The target is a transcriptional regulator with an XRE-family helix-turn-helix domain, from Pseudomonadota; the sequence here may be just one domain of it. The site combines helix surfaces with neighbouring loops, and the binder is an antibody Fv.

Target sequence: MDLRTGFGLALRQVRTQKELTQEDFSNVSSRTYLSTLERGLKSPTIDKVDALADVLDVHPLTLLALAYSRTQGIKLTQLLANVLIEAEPFDG

Starting Fv: VH: QVQLVQSGAEVKKPGASVKVSCKASGYTFPGFLTHWVRQAPGQGLEWMGRIGFSEAGLKYAPRLQDRVTMTRDTSTSTVYMELSSLRSEDTAVYYCARVGPYFKDYWGQGTTVTVSS VL: DVVMTQSPLSLPVTLGQPASISCKSSQSVLESDGTERLNWFQQRPGQSPRRLIYEGSNRASGVPDRFSGSGSGTDFTLKISRVEAEDVGVYYCMQGLHVPHTFGQGTRLEIK

This is the structural model for those sequences.
């Protein structure tokens, strides 16, 4: 599956588990655009990911990590372990 | 083990305000909405509103929006509900509730607020 | 506000027999993503409410399989296949699509 589809599925999963409706995002996205994102038909900007994550009450990295985990077929824990290894030389 | 522990019972006069606290214990409280629901004596349940981390997660029941304020202190894992201009019909048990992972919900023990002259 | 109408309001049941509670909403509670925003709660005497069913038909964690939910749109049903003594209490449906979220009047389940 492509990244847009993985992101859309991750977005819908987190939204529904937190019992939020598509209308709960009205301050940051139209219901039409949100539906388009959840169906994997558009890619959000970094600022949009941040705004969506704020409504979801998760860190934007949580949303992105779920998206990449689905897209790449990799366990979330393994993905995050790889990210930590890669990031370590750049961590202040 | 998660518990929601609410502040103790309150007796108030009409026109006063009450502030009820709801503290999560047993783990950190990452990113789940907290709802407030009240129940007048012998009556059903009434949703008052909810609060999350962001302003977008904050919704009040329109009937109460002029009198209710919900706030959060993430450093203490505590949510507050304040109801002002109290009336006798505000006499109720006030519950906080949240839905955790896998749709497991957690409810506080309830806080009895009595409004009498 | 969306009105949630429960029937019956009082439900005496013999131990071991089935029970059924109806909930009708004045507006559809189906979100455009296909999710039914309908919940069922149980409140035992002297206790806080407890969620039994979410999204119309899914049992919440730790809820016995004798509880089931069904329905769609505006018409929903909670069933208890074999009533036990611990099932005594008041049952509420609640819609979570429209603000304010609203509860039914409650159905008091008692053992005959």
């Amino acid at each position: 599956m492509d990244l847009r589809t993985g992101f859309g599925l991750a977005l819908r999963q987190v939204r529904t588990q937190k019992e939020l409706t598509q209308e709960d995002f009205s301050n940051v996205s139209s219901r039409t655009y949100l539906s388009t994102l959840e169906r994997g038909l558009k890619s959000p900007t970094i600022d949009k990911v941040d705004a969506l994550a704020d409504v979801l009450d998760v860190h934007p990295l949580t949303l992105l990590a779920l998206a990449y985990s689905r897209t790449q077929g990799i366990k979330l824990t393994q993905l995050l372990a790889n990210v930590l290894i890669e990031a370590e030389p750049f961590d202040g | 083990q998660v518990q929601l522990v609410q502040s103790g019972a309150e007796v108030k006069k009409p026109g006063a305000s009450v502030k009820v606290s709801c503290k999560a214990s047993g783990y950190t409280f990452p990113g789940f909405l907290t709802h407030w629901v009240r129940q007048a004596p012998g009556q059903g349940l009434e949703w008052m509103g909810r609060i999350g981390f962001s302003e977008a997660g904050l919704k009040y029941a329109p009937r109460l929006q002029d009198r209710v304020t919900m706030t959060r202190d993430t450093s203490t894992s505590t949510v507050y509900m304040e109801l002002s201009s109290l009336r006798s019909e505000d006499t109720a048990v006030y519950y906080c509730a949240r839905v955790g992972p896998y749709f497991k919900d957690y409810w506080g023990q309830g806080t009895t607020v009595t409004v009498s002259s | 506000d969306v009105v949630m109408t429960q029937s019956p309001l009082s439900l005496p049941v013999t131990l071991g027999q089935p029970a059924s509670i109806s909930c009708k909403s004045s507006q559809s509670v189906l979100e455009s993503d296909g999710t039914e925003r309908l919940n069922w709660f149980q409140q035992r005497p002297g206790q806080s409410p407890r969620r039994l069913i979410y999204e119309g038909s899914n049992r919440a964690s730790g809820v016995p399989d004798r509880f089931s939910g069904s329905g769609s749109g505006t018409d929903f049903t909670l069933k208890i296949s074999r009533v036990e003594a611990e099932d005594v209490g008041v049952y509420y449906c609640m819609q979570g699509l429209h603000v304010p979220h609203t509860f039914g009047q409650g159905t008091r389940l008692e053992i005959k």

Binder residues carry H: for the heavy chain or L: for the light, while target residues have no prefix. Numbering runs sequentially along each chain, not by an antibody scheme. All structures, and all verdicts on whether a mutation helps, hurts or leaves binding unchanged, are computed rather than measured.

At the start, the heavy chain meets the target from Q17 to L20, at D24, and around D54, V55 and D57. The light chain faces R12, R15 and the stretch from E19 to Q22. Each mutant is built on, and compared with, the best design so far, called the incumbent.

## Mutant 1

H:G52M, in CDR-H2, is predicted to strengthen binding greatly. Glycine has no side chain and only grazes D57, whereas methionine reaches L20, plausibly covering exposed hydrophobic surface. Nearby, H:L33 gains contact with E19 and H:S54 with V55, although H:F53 loses its backbone hydrogen bond to D57. This mutant becomes the incumbent.

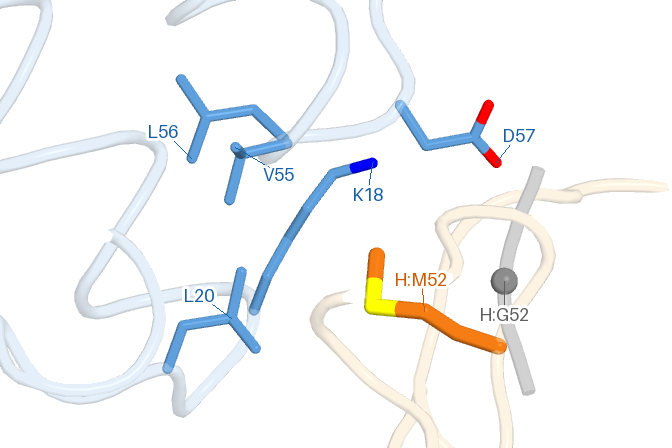
H:G52M is shown with the old side chain in gray, the new one in orange, and target residues K18, L20, V55, L56 and D57 in blue. In every panel, a dashed line is a polar contact in that particular model; the text goes by what most predictions agree on, which may be fewer bonds.

## Mutant 2

Together, H:G57V in CDR-H2 and H:V99Y in CDR-H3 are predicted to improve binding. The new valine settles against L20, where glycine made no lasting contact, while H:M52 eases away. Tyrosine rests on E19 as its predecessor did. Either mutation could supply the gain, and both are carried forward.

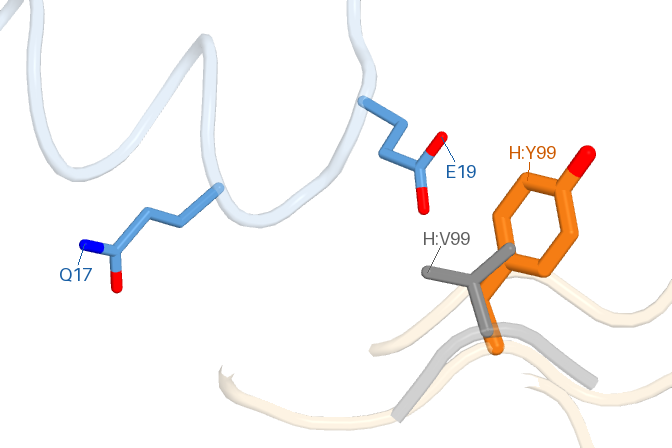
H:V99Y is shown with target residues Q17 and E19.

## Mutant 3

Combining H:M52G, H:Y99L and L:N58K is predicted to be strongly deleterious. Leucine nearly loses touch with E19, and L:58 stays off the interface. Although H:M52 now only skirts L20 and V55 to D57, removing it undoes an earlier large gain and probably contributes. The incumbent stays.

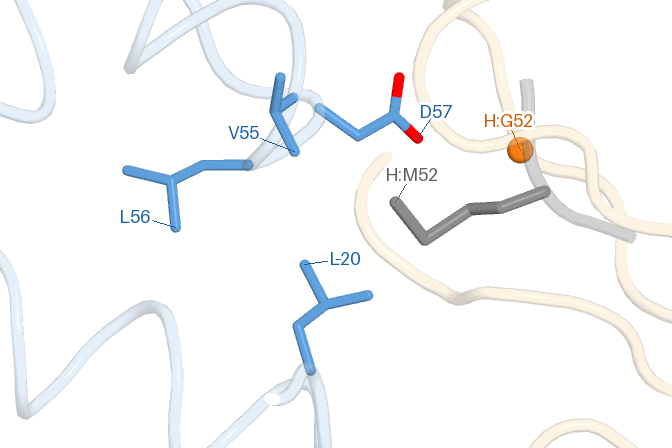
H:M52G is shown beside target residues L20, V55, L56 and D57.

## Mutant 4

H:G31S, H:S54N and L:E31D are predicted to weaken binding sharply, so none is kept. H:S31 adds a hydrogen bond to D57, and H:N54 trades one with the V55 backbone for one with the D54 side chain. In CDR-L1, aspartate loses glutamate's salt bridge to R15 and its hold on T21 and Q22. The charge is unchanged, suggesting that reach matters.

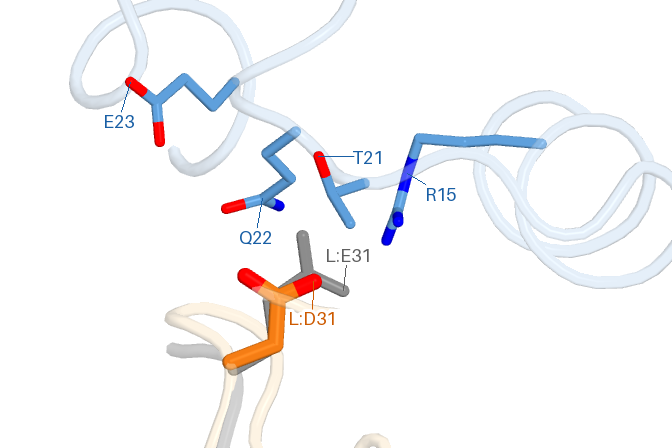
L:E31D is shown with target residues R15, T21, Q22 and E23.

## Mutant 5

On its own, L:R37S is predicted to impair binding. This CDR-L1 arginine sits near the like-charged R15 but donates a hydrogen bond to the L20 backbone. Serine makes no lasting contact, so any relief from repulsion apparently fails to repay the loss. The incumbent keeps its arginine.

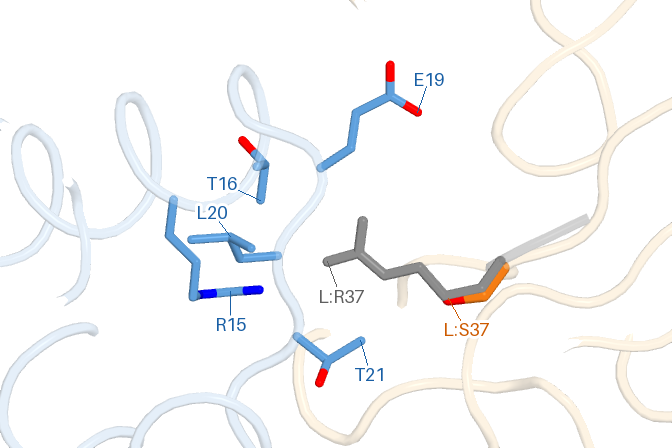
L:R37S is shown near target residues R15, T16, E19, L20 and T21.

## Mutant 6

The set H:S54R, H:F103G and L:E31Q is predicted to impair binding severely and is discarded. Arginine gains a salt bridge to D54, but glycine removes the CDR-H3 ring lying across T16, Q17 and E19. Neutral glutamine still touches T21 yet cannot form the salt bridge to R15. These losses probably outweigh the new ion pair.

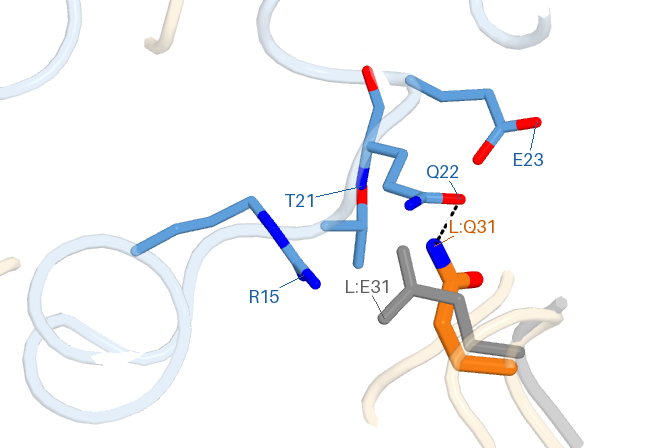
L:E31Q is shown with target residues R15, T21, Q22 and E23.

## Mutant 7

Pairing H:L33A with H:F53Y is predicted to be deleterious. Alanine in CDR-H1 cannot reach L20 as leucine does. H:Y53 stays against D57 and adds a backbone hydrogen bond, while H:M52 draws closer to the target. The shortened H:33 is the likelier culprit, though H:A56 also leaves V55. Neither mutation is retained.

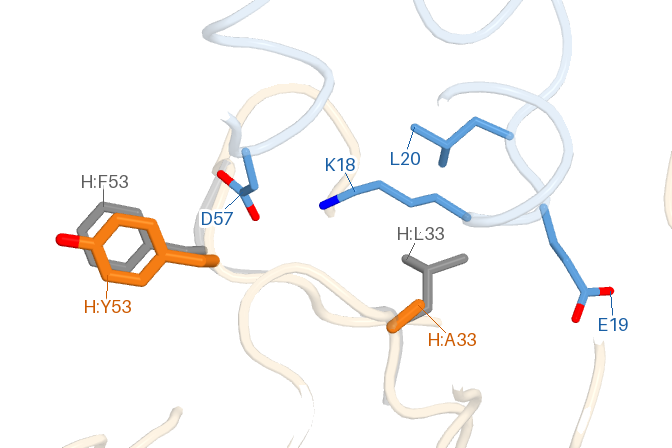
H:F53Y and H:L33A are shown with target residues K18, E19, L20 and D57.

## Mutant 8

H:A56D, H:F103H and L:T35S are predicted to weaken binding. The aspartate hydrogen-bonds to N27 but brings negative charge close to D54. Histidine exchanges phenylalanine's broad packing for a hydrogen bond to E19, and L:S35 loses a faint contact with R12. The new polar bonds seem insufficient compensation, and the incumbent stands.

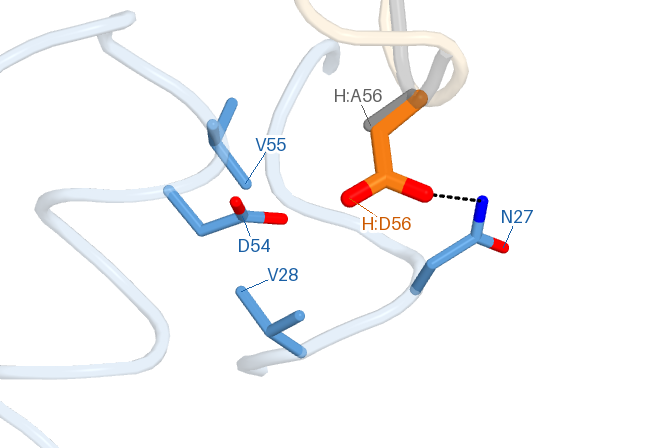
H:A56D is shown among target residues N27, V28, D54 and V55.

## Mutant 9

H:P30T is predicted to be roughly neutral. Proline only brushes K18, and threonine only brushes K18 and D57, as expected of a CDR-H1 position at the rim of the interface. With no clear gain, proline stays.

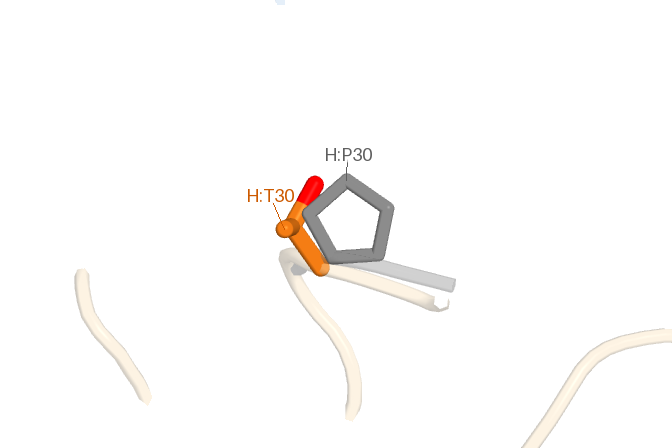
H:P30T is shown with no target residue close enough to draw.

## Mutant 10

Introducing H:V57L, L:S32R and L:D33N is predicted to impair binding. Leucine extends its contact from L20 to D24 and V55, but H:S54 loses its grip on D54 and V55. L:R32 gives up the hydrogen bond to Q22 and approaches the positive R31, while L:N33 forfeits the salt bridges to R12 and R15. A more positive loop probably suits this arginine-rich patch poorly. The mutant is dropped.

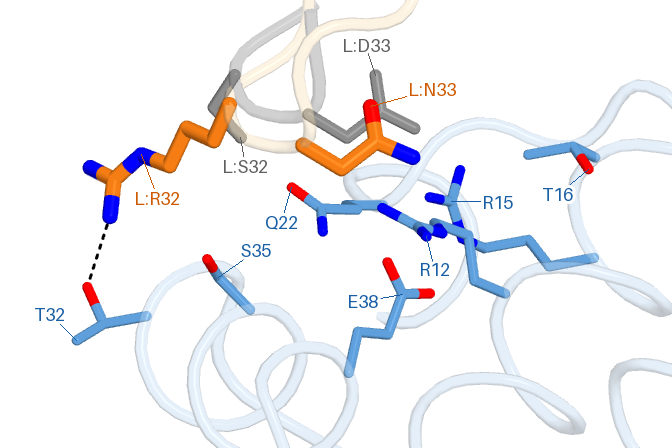
L:D33N and L:S32R are shown with target residues including R12, R15, Q22 and E38.

## Mutant 11

H:F103L with L:L97E is predicted to be highly deleterious. Leucine retains only a glancing contact with Q17, where the flat ring also covers T16 and E19. In CDR-L3, glutamate largely loses leucine's packing against T21. Both mutations remove close contact, so either may account for the drop, and neither is kept.

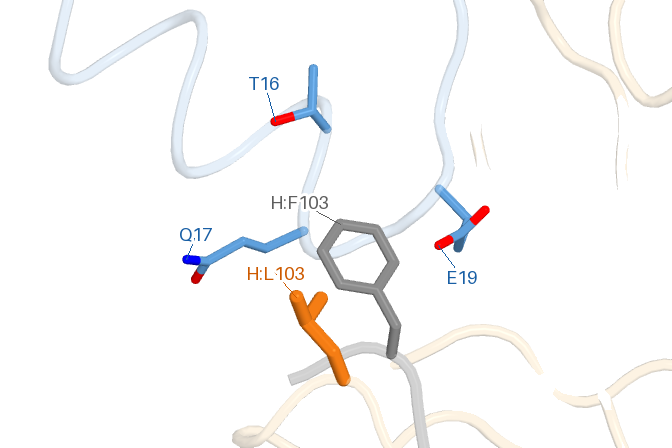
H:F103L is shown beside target residues T16, Q17 and E19.

## Mutant 12

H:S54D and L:S32T are predicted to weaken binding, leaving the incumbent in place. Threonine preserves the hydrogen bond to Q22, so suspicion falls on the aspartate. It still touches V55 but lacks serine's hydroxyl donor, and the hydrogen bonds to the target backbone at D54 and V55 disappear.

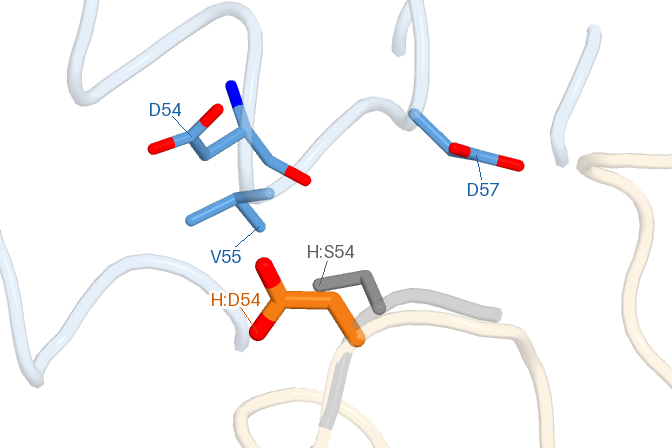
H:S54D is shown with target residues D54, V55 and D57.

## Mutant 13

The combination of H:A56H, H:Y99R and L:E31D is predicted to be deleterious and is not adopted. Histidine adds a hydrogen bond to D54, and arginine stays against E19, though H:F103 slips off that residue. L:D31 touches T21 but again lacks the salt bridge to R15, consistent with a side chain that is too short.

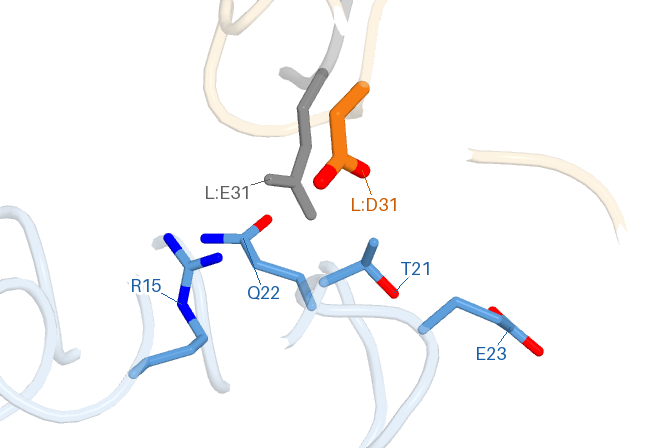
L:E31D is shown near target residues R15, T21, Q22 and E23.

## Mutant 14

L:E31Y, L:R37D and L:E55Q are together predicted to impair binding. Tyrosine loses the bonds to R15 and Q22. Aspartate might be expected to attract R15, but it merely grazes T21 and gives up the L20 backbone bond. L:55 remains marginal to T16, so the CDR-L1 losses are the likelier cause. The incumbent holds.

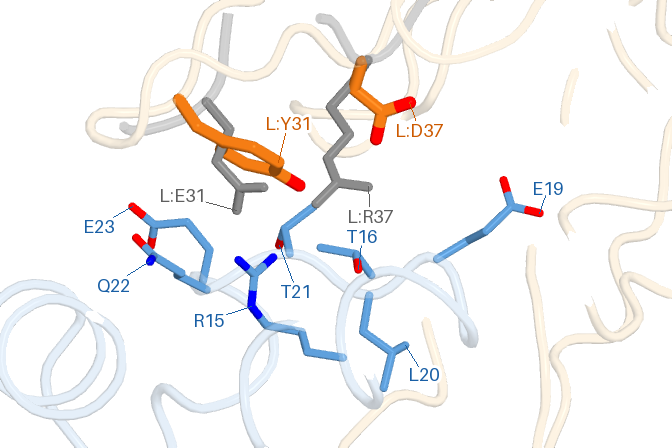
L:E31Y and L:R37D are shown with target residues including R15, L20, T21 and Q22.

## Mutant 15

Making H:V57T, H:Y99T and L:S32Y is predicted to weaken binding. The threonines keep their respective contacts with L20 and E19, although H:T57 is a more polar partner for a leucine. L:Y32 swaps the Q22 hydrogen bond for packing against R31, and H:S54 loses its bond to the V55 backbone. The contacts single out no cause, and the mutant is set aside.

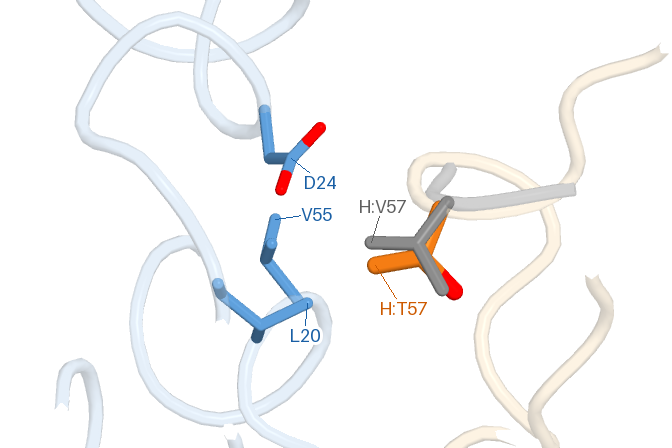
H:V57T is shown with target residues L20, D24 and V55.

## Mutant 16

The set H:Y99T, H:K104E and L:R37F is predicted to be beneficial. Phenylalanine replaces arginine's backbone hydrogen bond with packing against L20 and T21. It removes the positive charge near R15 while, unlike serine or aspartate, staying in close contact, which may explain the gain.

The credit cannot be assigned, however. H:T99 still rests on E19, H:E104 reverses a charge without any lasting target contact, and H:P101 gains a backbone hydrogen bond to Q17. All three mutations enter the incumbent.

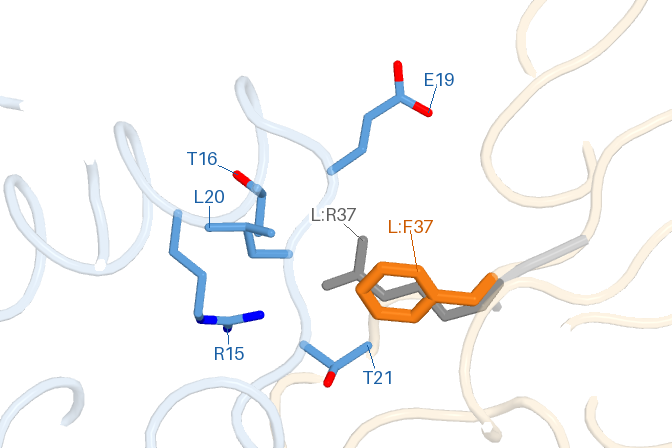
L:R37F is shown near target residues R15, T16, E19, L20 and T21.

## Mutant 17

H:L33V alone is predicted to weaken binding greatly. Valine, one carbon smaller, loses L20 and scarcely reaches K18. H:F103 also comes away from T16 and E19, although H:T99 gains a hydrogen bond to E19. Taken with the alanine variant, this suggests that hydrophobicity is not enough without length. Leucine stays.

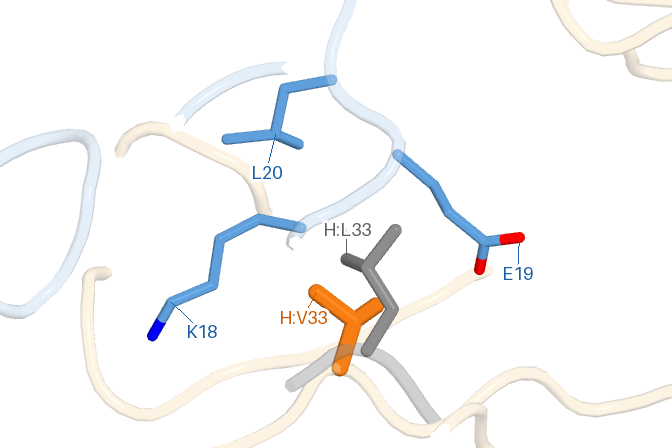
H:L33V is shown beside target residues K18, E19 and L20.

## Mutant 18

H:G31N plus H:S54T is predicted to impair binding. Asparagine keeps the backbone hydrogen bond to K18 and adds a bond to the D57 backbone. Threonine also touches D57 but loses serine's bond to the V55 backbone, perhaps because its extra methyl shifts the hydroxyl. The contacts do not fully explain the decline, and neither mutation is kept.

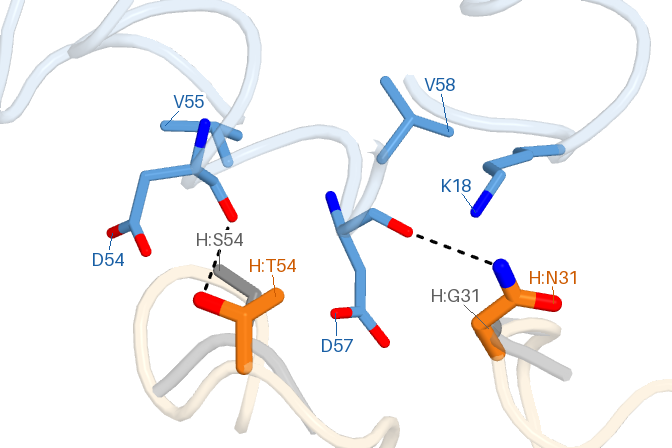
H:S54T and H:G31N are shown with target residues K18, D54, V55, D57 and V58.

## The resulting design

The best design overall is mutant 16, which differs from the start by H:G52M, H:G57V, H:V99T, H:K104E and L:R37F. It is predicted to bind far more strongly than the starting Fv, and its interface is modelled with confidence.

Final Fv: VH: QVQLVQSGAEVKKPGASVKVSCKASGYTFPGFLTHWVRQAPGQGLEWMGRIMFSEAVLKYAPRLQDRVTMTRDTSTSTVYMELSSLRSEDTAVYYCARTGPYFEDYWGQGTTVTVSS VL: DVVMTQSPLSLPVTLGQPASISCKSSQSVLESDGTEFLNWFQQRPGQSPRRLIYEGSNRASGVPDRFSGSGSGTDFTLKISRVEAEDVGVYYCMQGLHVPHTFGQGTRLEIK

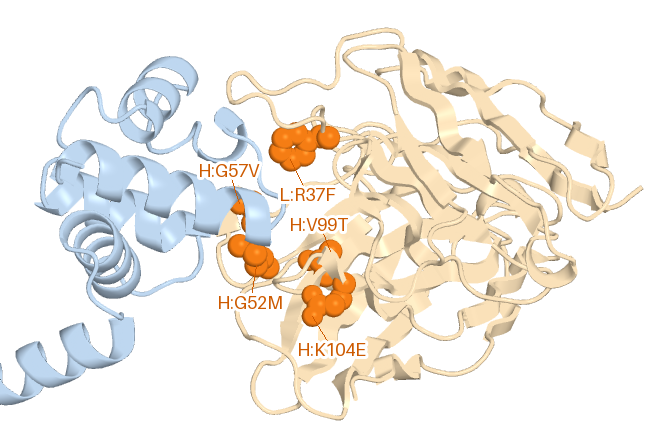
The whole final complex is shown with the target in pale blue, the binder in pale orange, and side chains that differ from the start as orange spheres.

## What this target wants

The predictions favor hydrophobic side chains large enough to surround L20 and T21. Single mutations support leucine at H:33 and methionine over glycine at H:52, even though methionine's direct contact later fades. H:V57 and L:F37 have support only in combination, as does keeping L:L97. Alongside them, the models favor the aromatic H:F103 across T16, Q17 and E19.

Around this core, the predictions favor matched charges with adequate reach: L:E31 toward R15, and L:D33 toward R12 and R15. Small hydroxyl side chains suit L:32, facing Q22, and H:54, where serine bonds to the backbone of D54 and V55. The salt bridges from H:R50 to D24 and from L:R51 to E19 persist but are untested.

The predictions argue against shortening H:L33 or leaving L:37 without a contact. Less directly, since these mutations come in groups, they disfavor replacing H:F103, shortening or neutralizing the CDR-L1 acids, and placing negative charge beside D54 or positive charge beside R31. In these models, extra polar bonds at the rim do not make up for lost packing or salt bridges.